Researcher: This site on a single-stranded DNA-binding protein from Clostridia mixes exposed aromatic rings with polar and charged groups, mostly along beta strands. A nanobody has to cover the greasy patches without stranding the polar groups away from water.

The target is: MNKVNIIGNVTKDLELKTSESGGTPYVQFIVALNEYIYGTKEKKAIFLETVAFGRQAEVLAAHLVKGSKIAIEGKLSTGSYINKNGVKSYSTKIIVEDFTFVDSKRAIS

The starting nanobody is: DVQLVESGGGLVQPGGSLRLSCAASGRTISDYAMGWFRQAPGKEREFVVAITSDGSTADAVSLEGRFTISRDNAKNTVYLQINSLRPEDTAVYYCASSSDNDPWLLFFPEFYDYWGQGTLVTVSS

Backbone model:
Amino acid sequence: MNKVNIIGNVTKDLELKTSESGGTPYVQFIVALNEYIYGTKEKKAIFLETVAFGRQAEVLAAHLVKGSKIAIEGKLSTGSYINKNGVKSYSTKIIVEDFTFVDSKRAIS
Amino acid sequence: DVQLVESGGGLVQPGGSLRLSCAASGRTISDYAMGWFRQAPGKEREFVVAITSDGSTADAVSLEGRFTISRDNAKNTVYLQINSLRPEDTAVYYCASSSDNDPWLLFFPEFYDYWGQGTLVTVSS
Repeated sequence: MNKVNIIGNVTKDLELKTSESGGTPYVQFIVALNEYIYGTKEKKAIFLETVAFGRQAEVLAAHLVKGSKIAIEGKLSTGSYINKNGVKSYSTKIIVEDFTFVDSKRAIS
Repeated sequence: DVQLVESGGGLVQPGGSLRLSCAASGRTISDYAMGWFRQAPGKEREFVVAITSDGSTADAVSLEGRFTISRDNAKNTVYLQINSLRPEDTAVYYCASSSDNDPWLLFFPEFYDYWGQGTLVTVSS
């Protein structure tokens, strides 16, 4: 089983990206979560990289703005790549499978 | 029209090696991201390796470097070299192409616009 459920706030406005050949549109964005630090009354922010594809990406990009609260159901995906200079980098992202808008958009118009 | 045609699959012994080919038409592979995926019976399609237009490569961490992608731009063909074959490598292998070159998205099947028909690799003792 590979399932992730998060609720948090989008850190930036979203930019929908579409491939030139008319392929699947997508959006990448970061969701911020606040968790209590064990044994304190303080919270720390956790930032989770998230990607959505297709119709979900279109809906998310049209609705979400910086600070929007969203609930996401998805899965973790991990990978690495080696750039042309031989430097290896690792990435873990949440792939959106379903979502719910928690807040109404109220400040737009 | 973009077409991708995989070849080179077949029956191999454990520990062996195999090279798959993906001949492309309708798209100059040096301008696009090219990837290999595989699907074992009853499993979801799994990322194997990919290469961007600038030569950056990505591989699945779980495959421990046994899979290498390369390309021959003059033949417009992408290759998958599979070494130290194991029975769990038995799957249909698919070539894929994307018009975007974002190296952080190479491992998502949704990133790819065009897919080949697949070629079967069977590993048995």

Modeller: All the structures here are computed, and the effects on binding are predictions drawn from them rather than measurements. Each variant is compared with its parent, the best design so far.

Researcher: In the binder's CDR2 loop, S56 rests against target N83 and hydrogen-bonds to the backbone of target K84. What does S56D do?

Modeller: It ranks lower. No reliable binding pose emerges, so the cause is uncertain, though aspartate may be too bulky here.

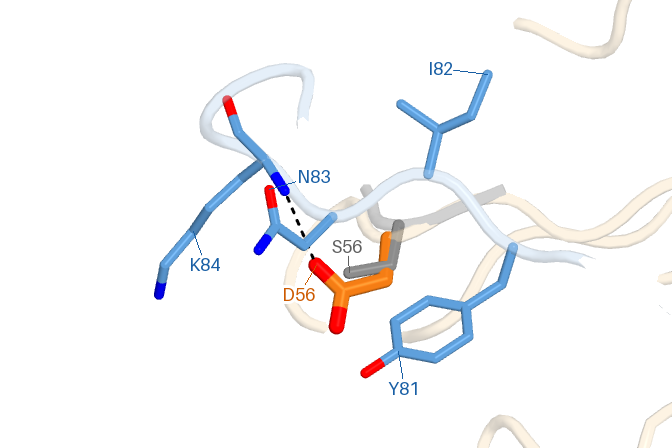
S56D beside target Y81, I82, N83 and K84, with the old side chain gray, the new one orange and target residues blue. Here and below, any dashes link polar atoms that lie close in one sampled model; some don't hold up in repeat predictions, and the text doesn't count them.

Researcher: In CDR3, D100 hydrogen-bonds to target Y26. How about D100H?

Modeller: That is expected to hurt. The binder cannot be placed with confidence, leaving no contacts to explain the result.

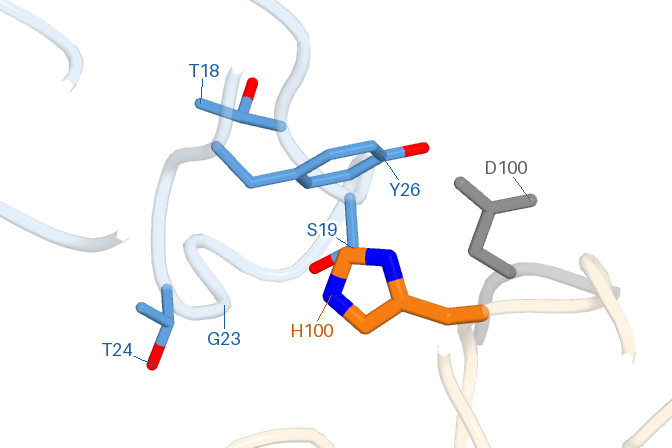
D100H near target S19, T24 and Y26.

Researcher: Binder Y114 lies against target S21. What happens with Y114R?

Modeller: The ranking hardly moves. Arginine finds no lasting partner, and other contacts are both gained and lost, suggesting that the tyrosine is dispensable. The parent stays.

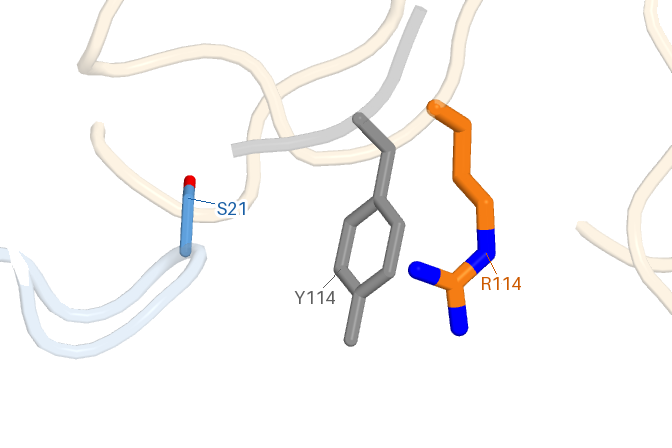
Y114R with target S21.

Researcher: Its neighbor D113 hydrogen-bonds to the same serine. And D113N?

Modeller: Predicted affinity is about the same, so it is not kept. Asparagine makes no steady target contact, which implies that the original bond adds little.

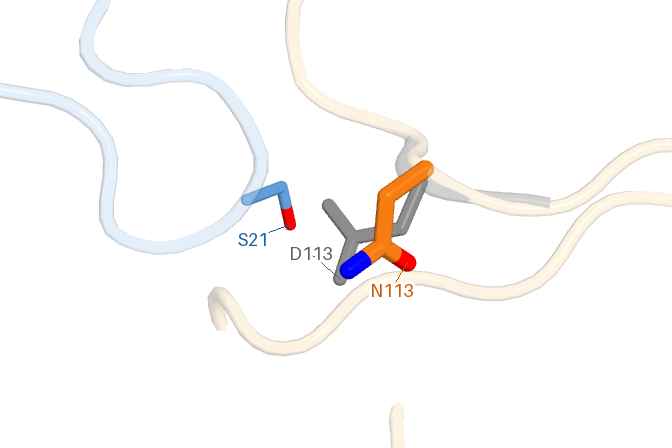
D113N with target S21, the old binder overlaid on the new pose.

Researcher: L105 in CDR3 sits against target Y26 and Q28. What comes of L105Q?

Modeller: This variant is predicted to bind far more tightly and becomes the parent. Glutamine only grazes target Y26, but the pose shifts. Binder D59 pairs backbones with target S80, binder V61 meets target G79, and binder S98 hydrogen-bonds to target S21, while binder A58, D100 and D102 lose contacts. A polar residue may suit this spot better and let the binder settle differently. Y114R makes the same exchanges without benefit, however, so they alone cannot explain the gain.

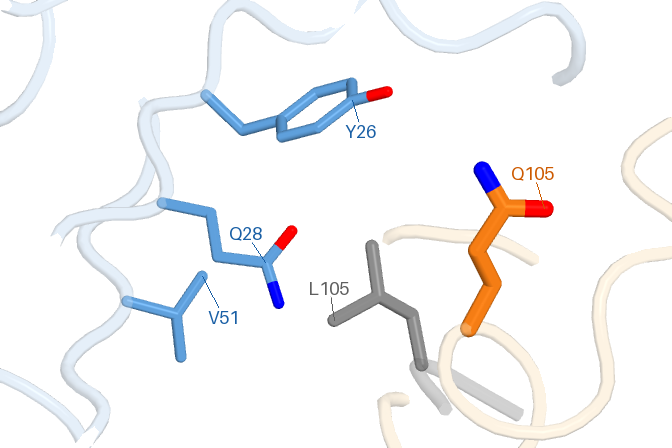
L105Q near target Y26, Q28 and V51.

Researcher: Binder F111 touches target S19, Y26 and F53, and its backbone hydrogen-bonds to target S21. How does F111W fare?

Modeller: It ranks far lower, with no dependable pose. The larger indole probably overfills a space that accommodates a phenyl ring.

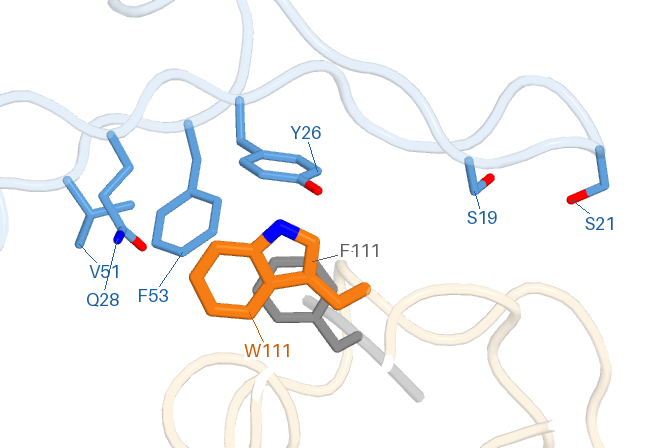
F111W among target S19, S21, Y26 and F53.

Researcher: In the same loop, F108 contacts target V51, F53, S77, K93 and I95. What about F108M?

Modeller: The mutation is computed to be strongly unfavorable, and the complex becomes uncertain. Methionine is hydrophobic too, but its flexible chain presumably cannot replace a flat, rigid ring on this patch.

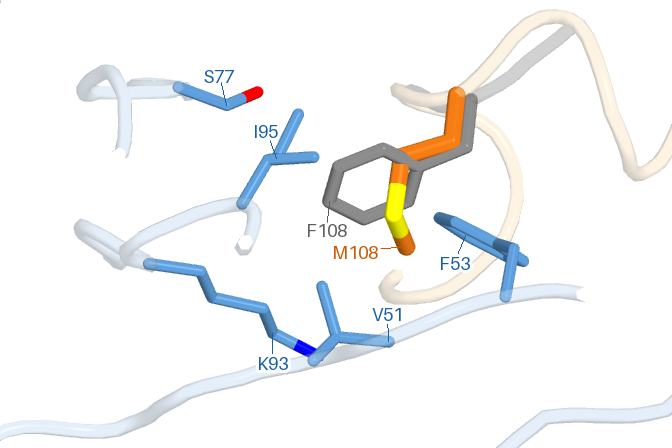
F108M among target V51, F53, S77, K93 and I95.

Researcher: Binder S56 still touches target N83 and bonds to the backbone of target K84. What does S56G give?

Modeller: It is expected to enhance affinity and is carried forward. Glycine only brushes target residues 81 to 84, but binder T52 now packs against and hydrogen-bonds to target Y81, and binder D54 reaches target K84. Removing the side chain seems to let its neighbors fit better, outweighing the lost bond.

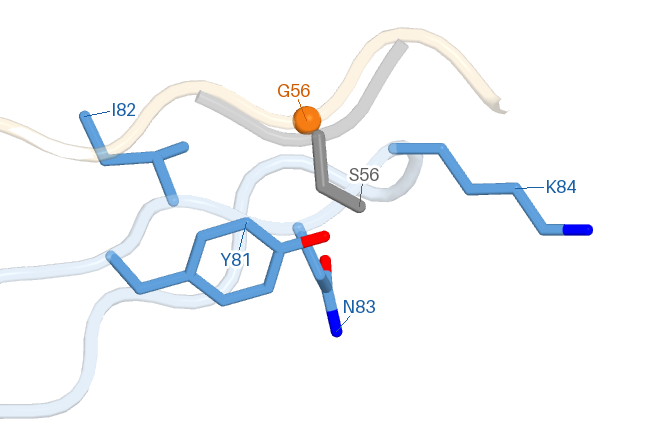
S56G beside target Y81, I82, N83 and K84.

Researcher: In this parent, Q105 hydrogen-bonds to target Y26. What follows from Q105K?

Modeller: It ranks higher and becomes the parent. Lysine scarcely meets target Y26, while binder W104 gains contacts with target Q28 and K93, and binder D100 loses hydrogen bonds to target E20 and S21. The benefit may be indirect, with a water-loving side chain leaving the adjacent tryptophan free to settle.

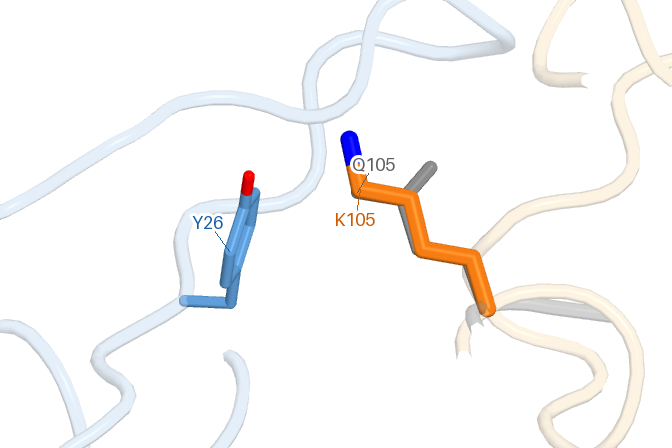
Q105K with target Y26.

Researcher: D59 in CDR2 pairs its backbone with that of target S80. And D59L?

Modeller: It is computed to be roughly neutral and is not kept. The pairing survives, probably because it needs no particular side chain. Binder E64 gains bonds to target S80 and K88, while binder F108 loses target K93.

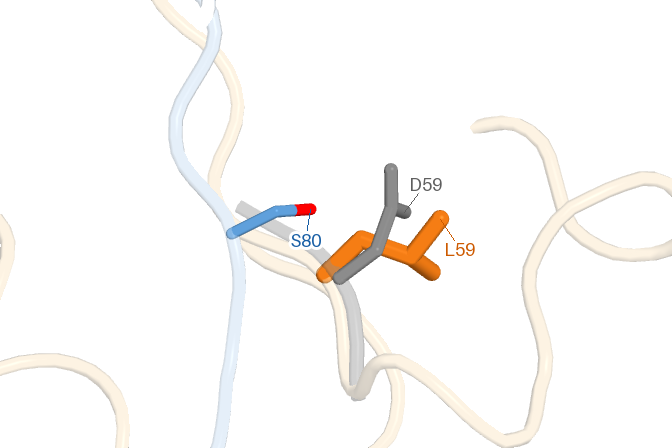
D59L with target S80.

Researcher: Binder W104 lies against target Y26, Q28 and K93. How does W104F compare?

Modeller: It is predicted to bind more weakly. Phenylalanine sits against target Y81 and S91 instead, perhaps because the smaller ring cannot span the surface that tryptophan covers.

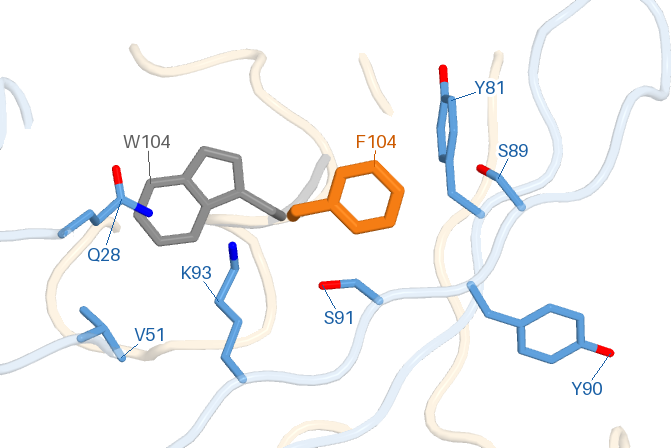
W104F near target Q28, Y81, S91 and K93.

Researcher: F107 in CDR3 covers target G79. What is the effect of F107N?

Modeller: It is expected to reduce affinity. Asparagine hydrogen-bonds to target S77, and binder W104 trades target Q28 and K93 for target Y81, S89 and Y90. Glycine leaves the strand's backbone open for a ring to lie on, and the new bond apparently cannot repay that lost packing.

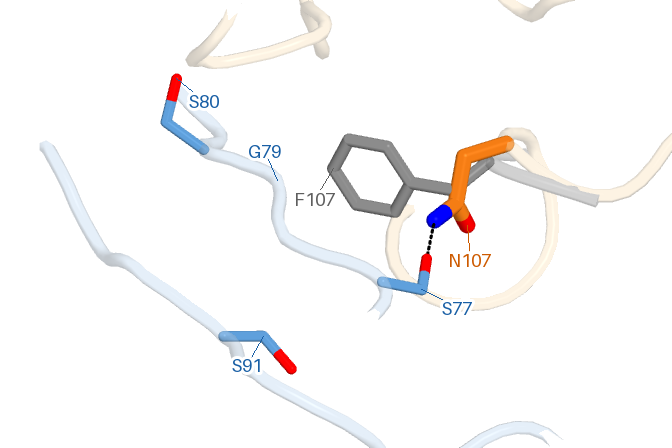
F107N near target S77, G79, S80 and S91.

Researcher: What about W104D, replacing the ring that contacts target Y26, Q28 and K93 with an acid?

Modeller: That ranks lower. Aspartate hydrogen-bonds to target S91 and touches target K93. Together with W104F, this suggests that broad coverage matters more here than an opposite charge near the lysine.

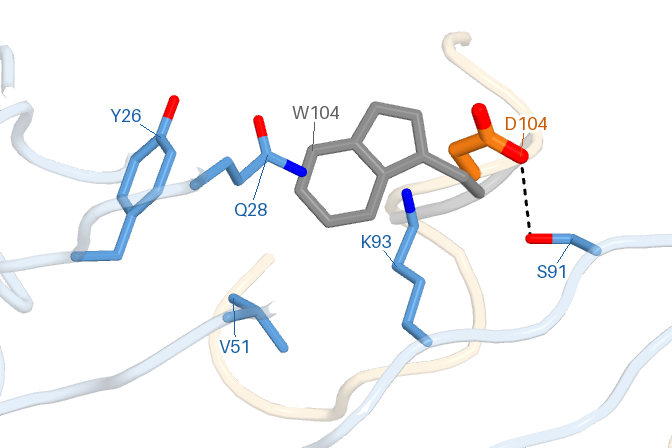
W104D near target Y26, Q28, S91 and K93.

Researcher: T57 in CDR2 shares a backbone hydrogen bond with target I82. Does T57N matter?

Modeller: It ranks level with the parent, which stays. The bond persists, as main-chain atoms make it.

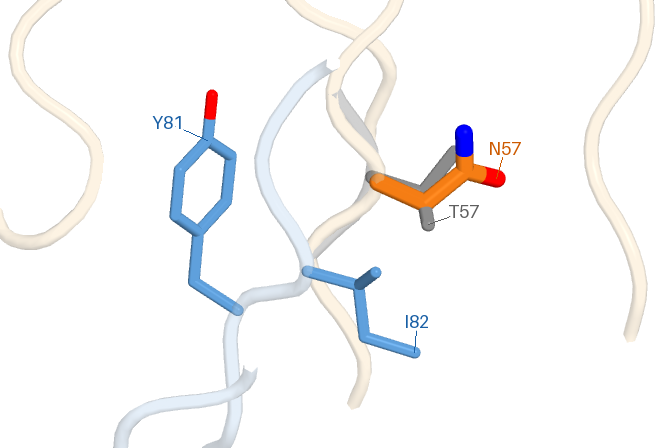
T57N beside target Y81 and I82.

Researcher: Binder D54 leans on target K84. What does D54T do?

Modeller: The change is computed to be unfavorable. Threonine hardly reaches the lysine, and binder T52 loses target Y81, although CDR3 gains contacts with target E20 and S21. Charge attraction may help hold CDR2 in place.

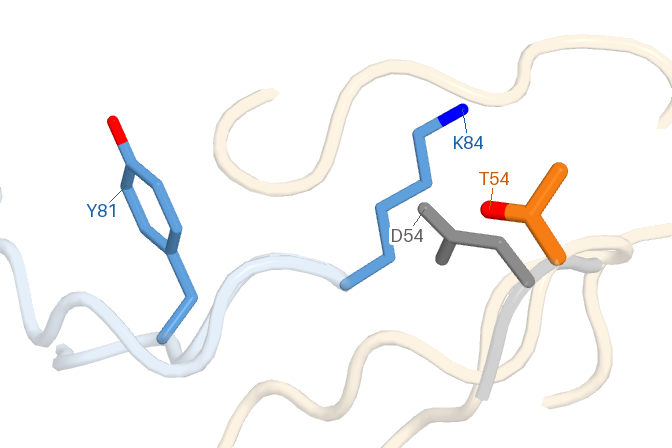
D54T with target Y81 and K84.

Researcher: E110 in CDR3 rests against target T24 and F53. How about E110F?

Modeller: It is expected to hurt. Phenylalanine touches the same residues, and binder F108 loses target K93. These contacts do not clearly explain the drop, since D59L loses that contact without penalty.

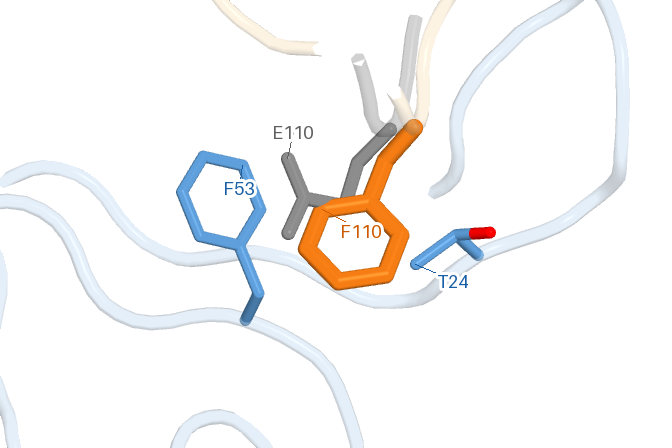
E110F with target T24 and F53.

Researcher: And T57I, at the position whose backbone pairs with target I82?

Modeller: Predicted binding is essentially unchanged, and the parent stays. The backbone bond holds again, so the side chain seems secondary. Binder V61 gains target S80, while binder T52 loses its hydrogen bond to target Y81.

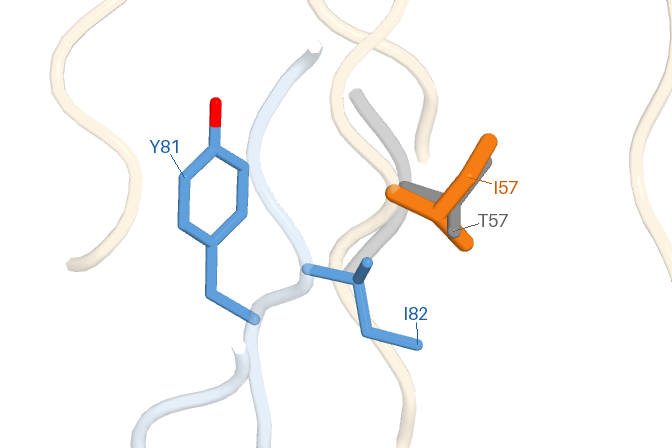
T57I beside target Y81 and I82.

Researcher: Binder G56 skims target Y81 through K84. What happens with G56A?

Modeller: The variant is predicted to bind more weakly. Alanine presses against target N83 and CDR3 gains contacts with target E20 and S21, but binder T52 loses target Y81. As serine also trails glycine, and aspartate trails serine, even a small side chain may disturb the loop's fit.

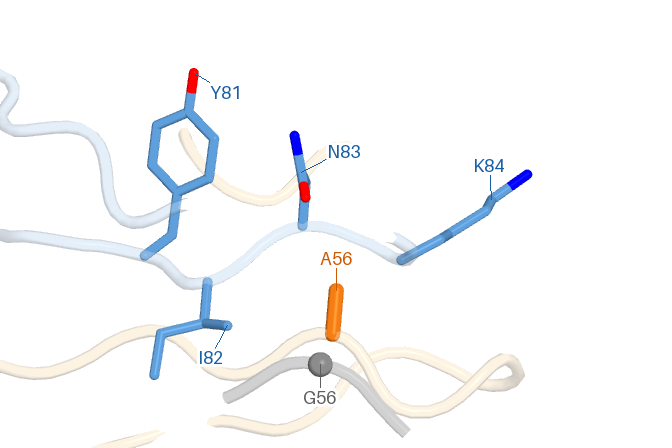
G56A beside target Y81, I82, N83 and K84.

Researcher: Which design is best overall?

Modeller: The one carrying S56G and L105K, the latter reached through glutamine. It ranks far higher than the start, and its predicted interface is moderately confident.

Its sequence is: DVQLVESGGGLVQPGGSLRLSCAASGRTISDYAMGWFRQAPGKEREFVVAITSDGGTADAVSLEGRFTISRDNAKNTVYLQINSLRPEDTAVYYCASSSDNDPWKLFFPEFYDYWGQGTLVTVSS

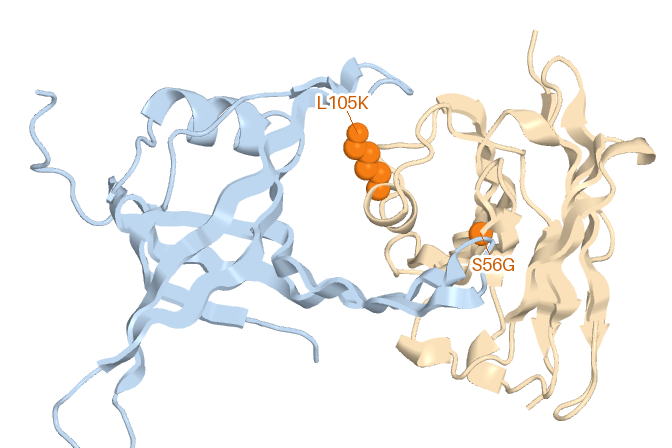
The final complex, with the target pale blue, the binder pale orange and the changes at binder positions 56 and 105 as orange spheres.

Researcher: What does this target want from a binder?

Modeller: The predictions favor well-fitted aromatic rings in CDR3: W104 against target Y26, Q28 and K93, F107 over target G79, F108 on target V51, F53 and I95, and F111 against target Y26 and F53. They disfavor shrinking binder position 104, removing the ring at 107 or 108, and enlarging it at 111. Hydrophobicity is not favored everywhere, since binder position 105 prefers lysine, then glutamine, to leucine, and 110 prefers glutamate to phenylalanine. Histidine at binder position 100 is also disfavored, at least in the starting design.

In CDR2, the predictions favor glycine at 56, aspartate at 54 beside target K84, and T52 against target Y81. Binder positions 57 and 59 pair backbones with target I82 and S80 and tolerate the side chains tried, whereas position 56 is modelled to do best with no side chain at all.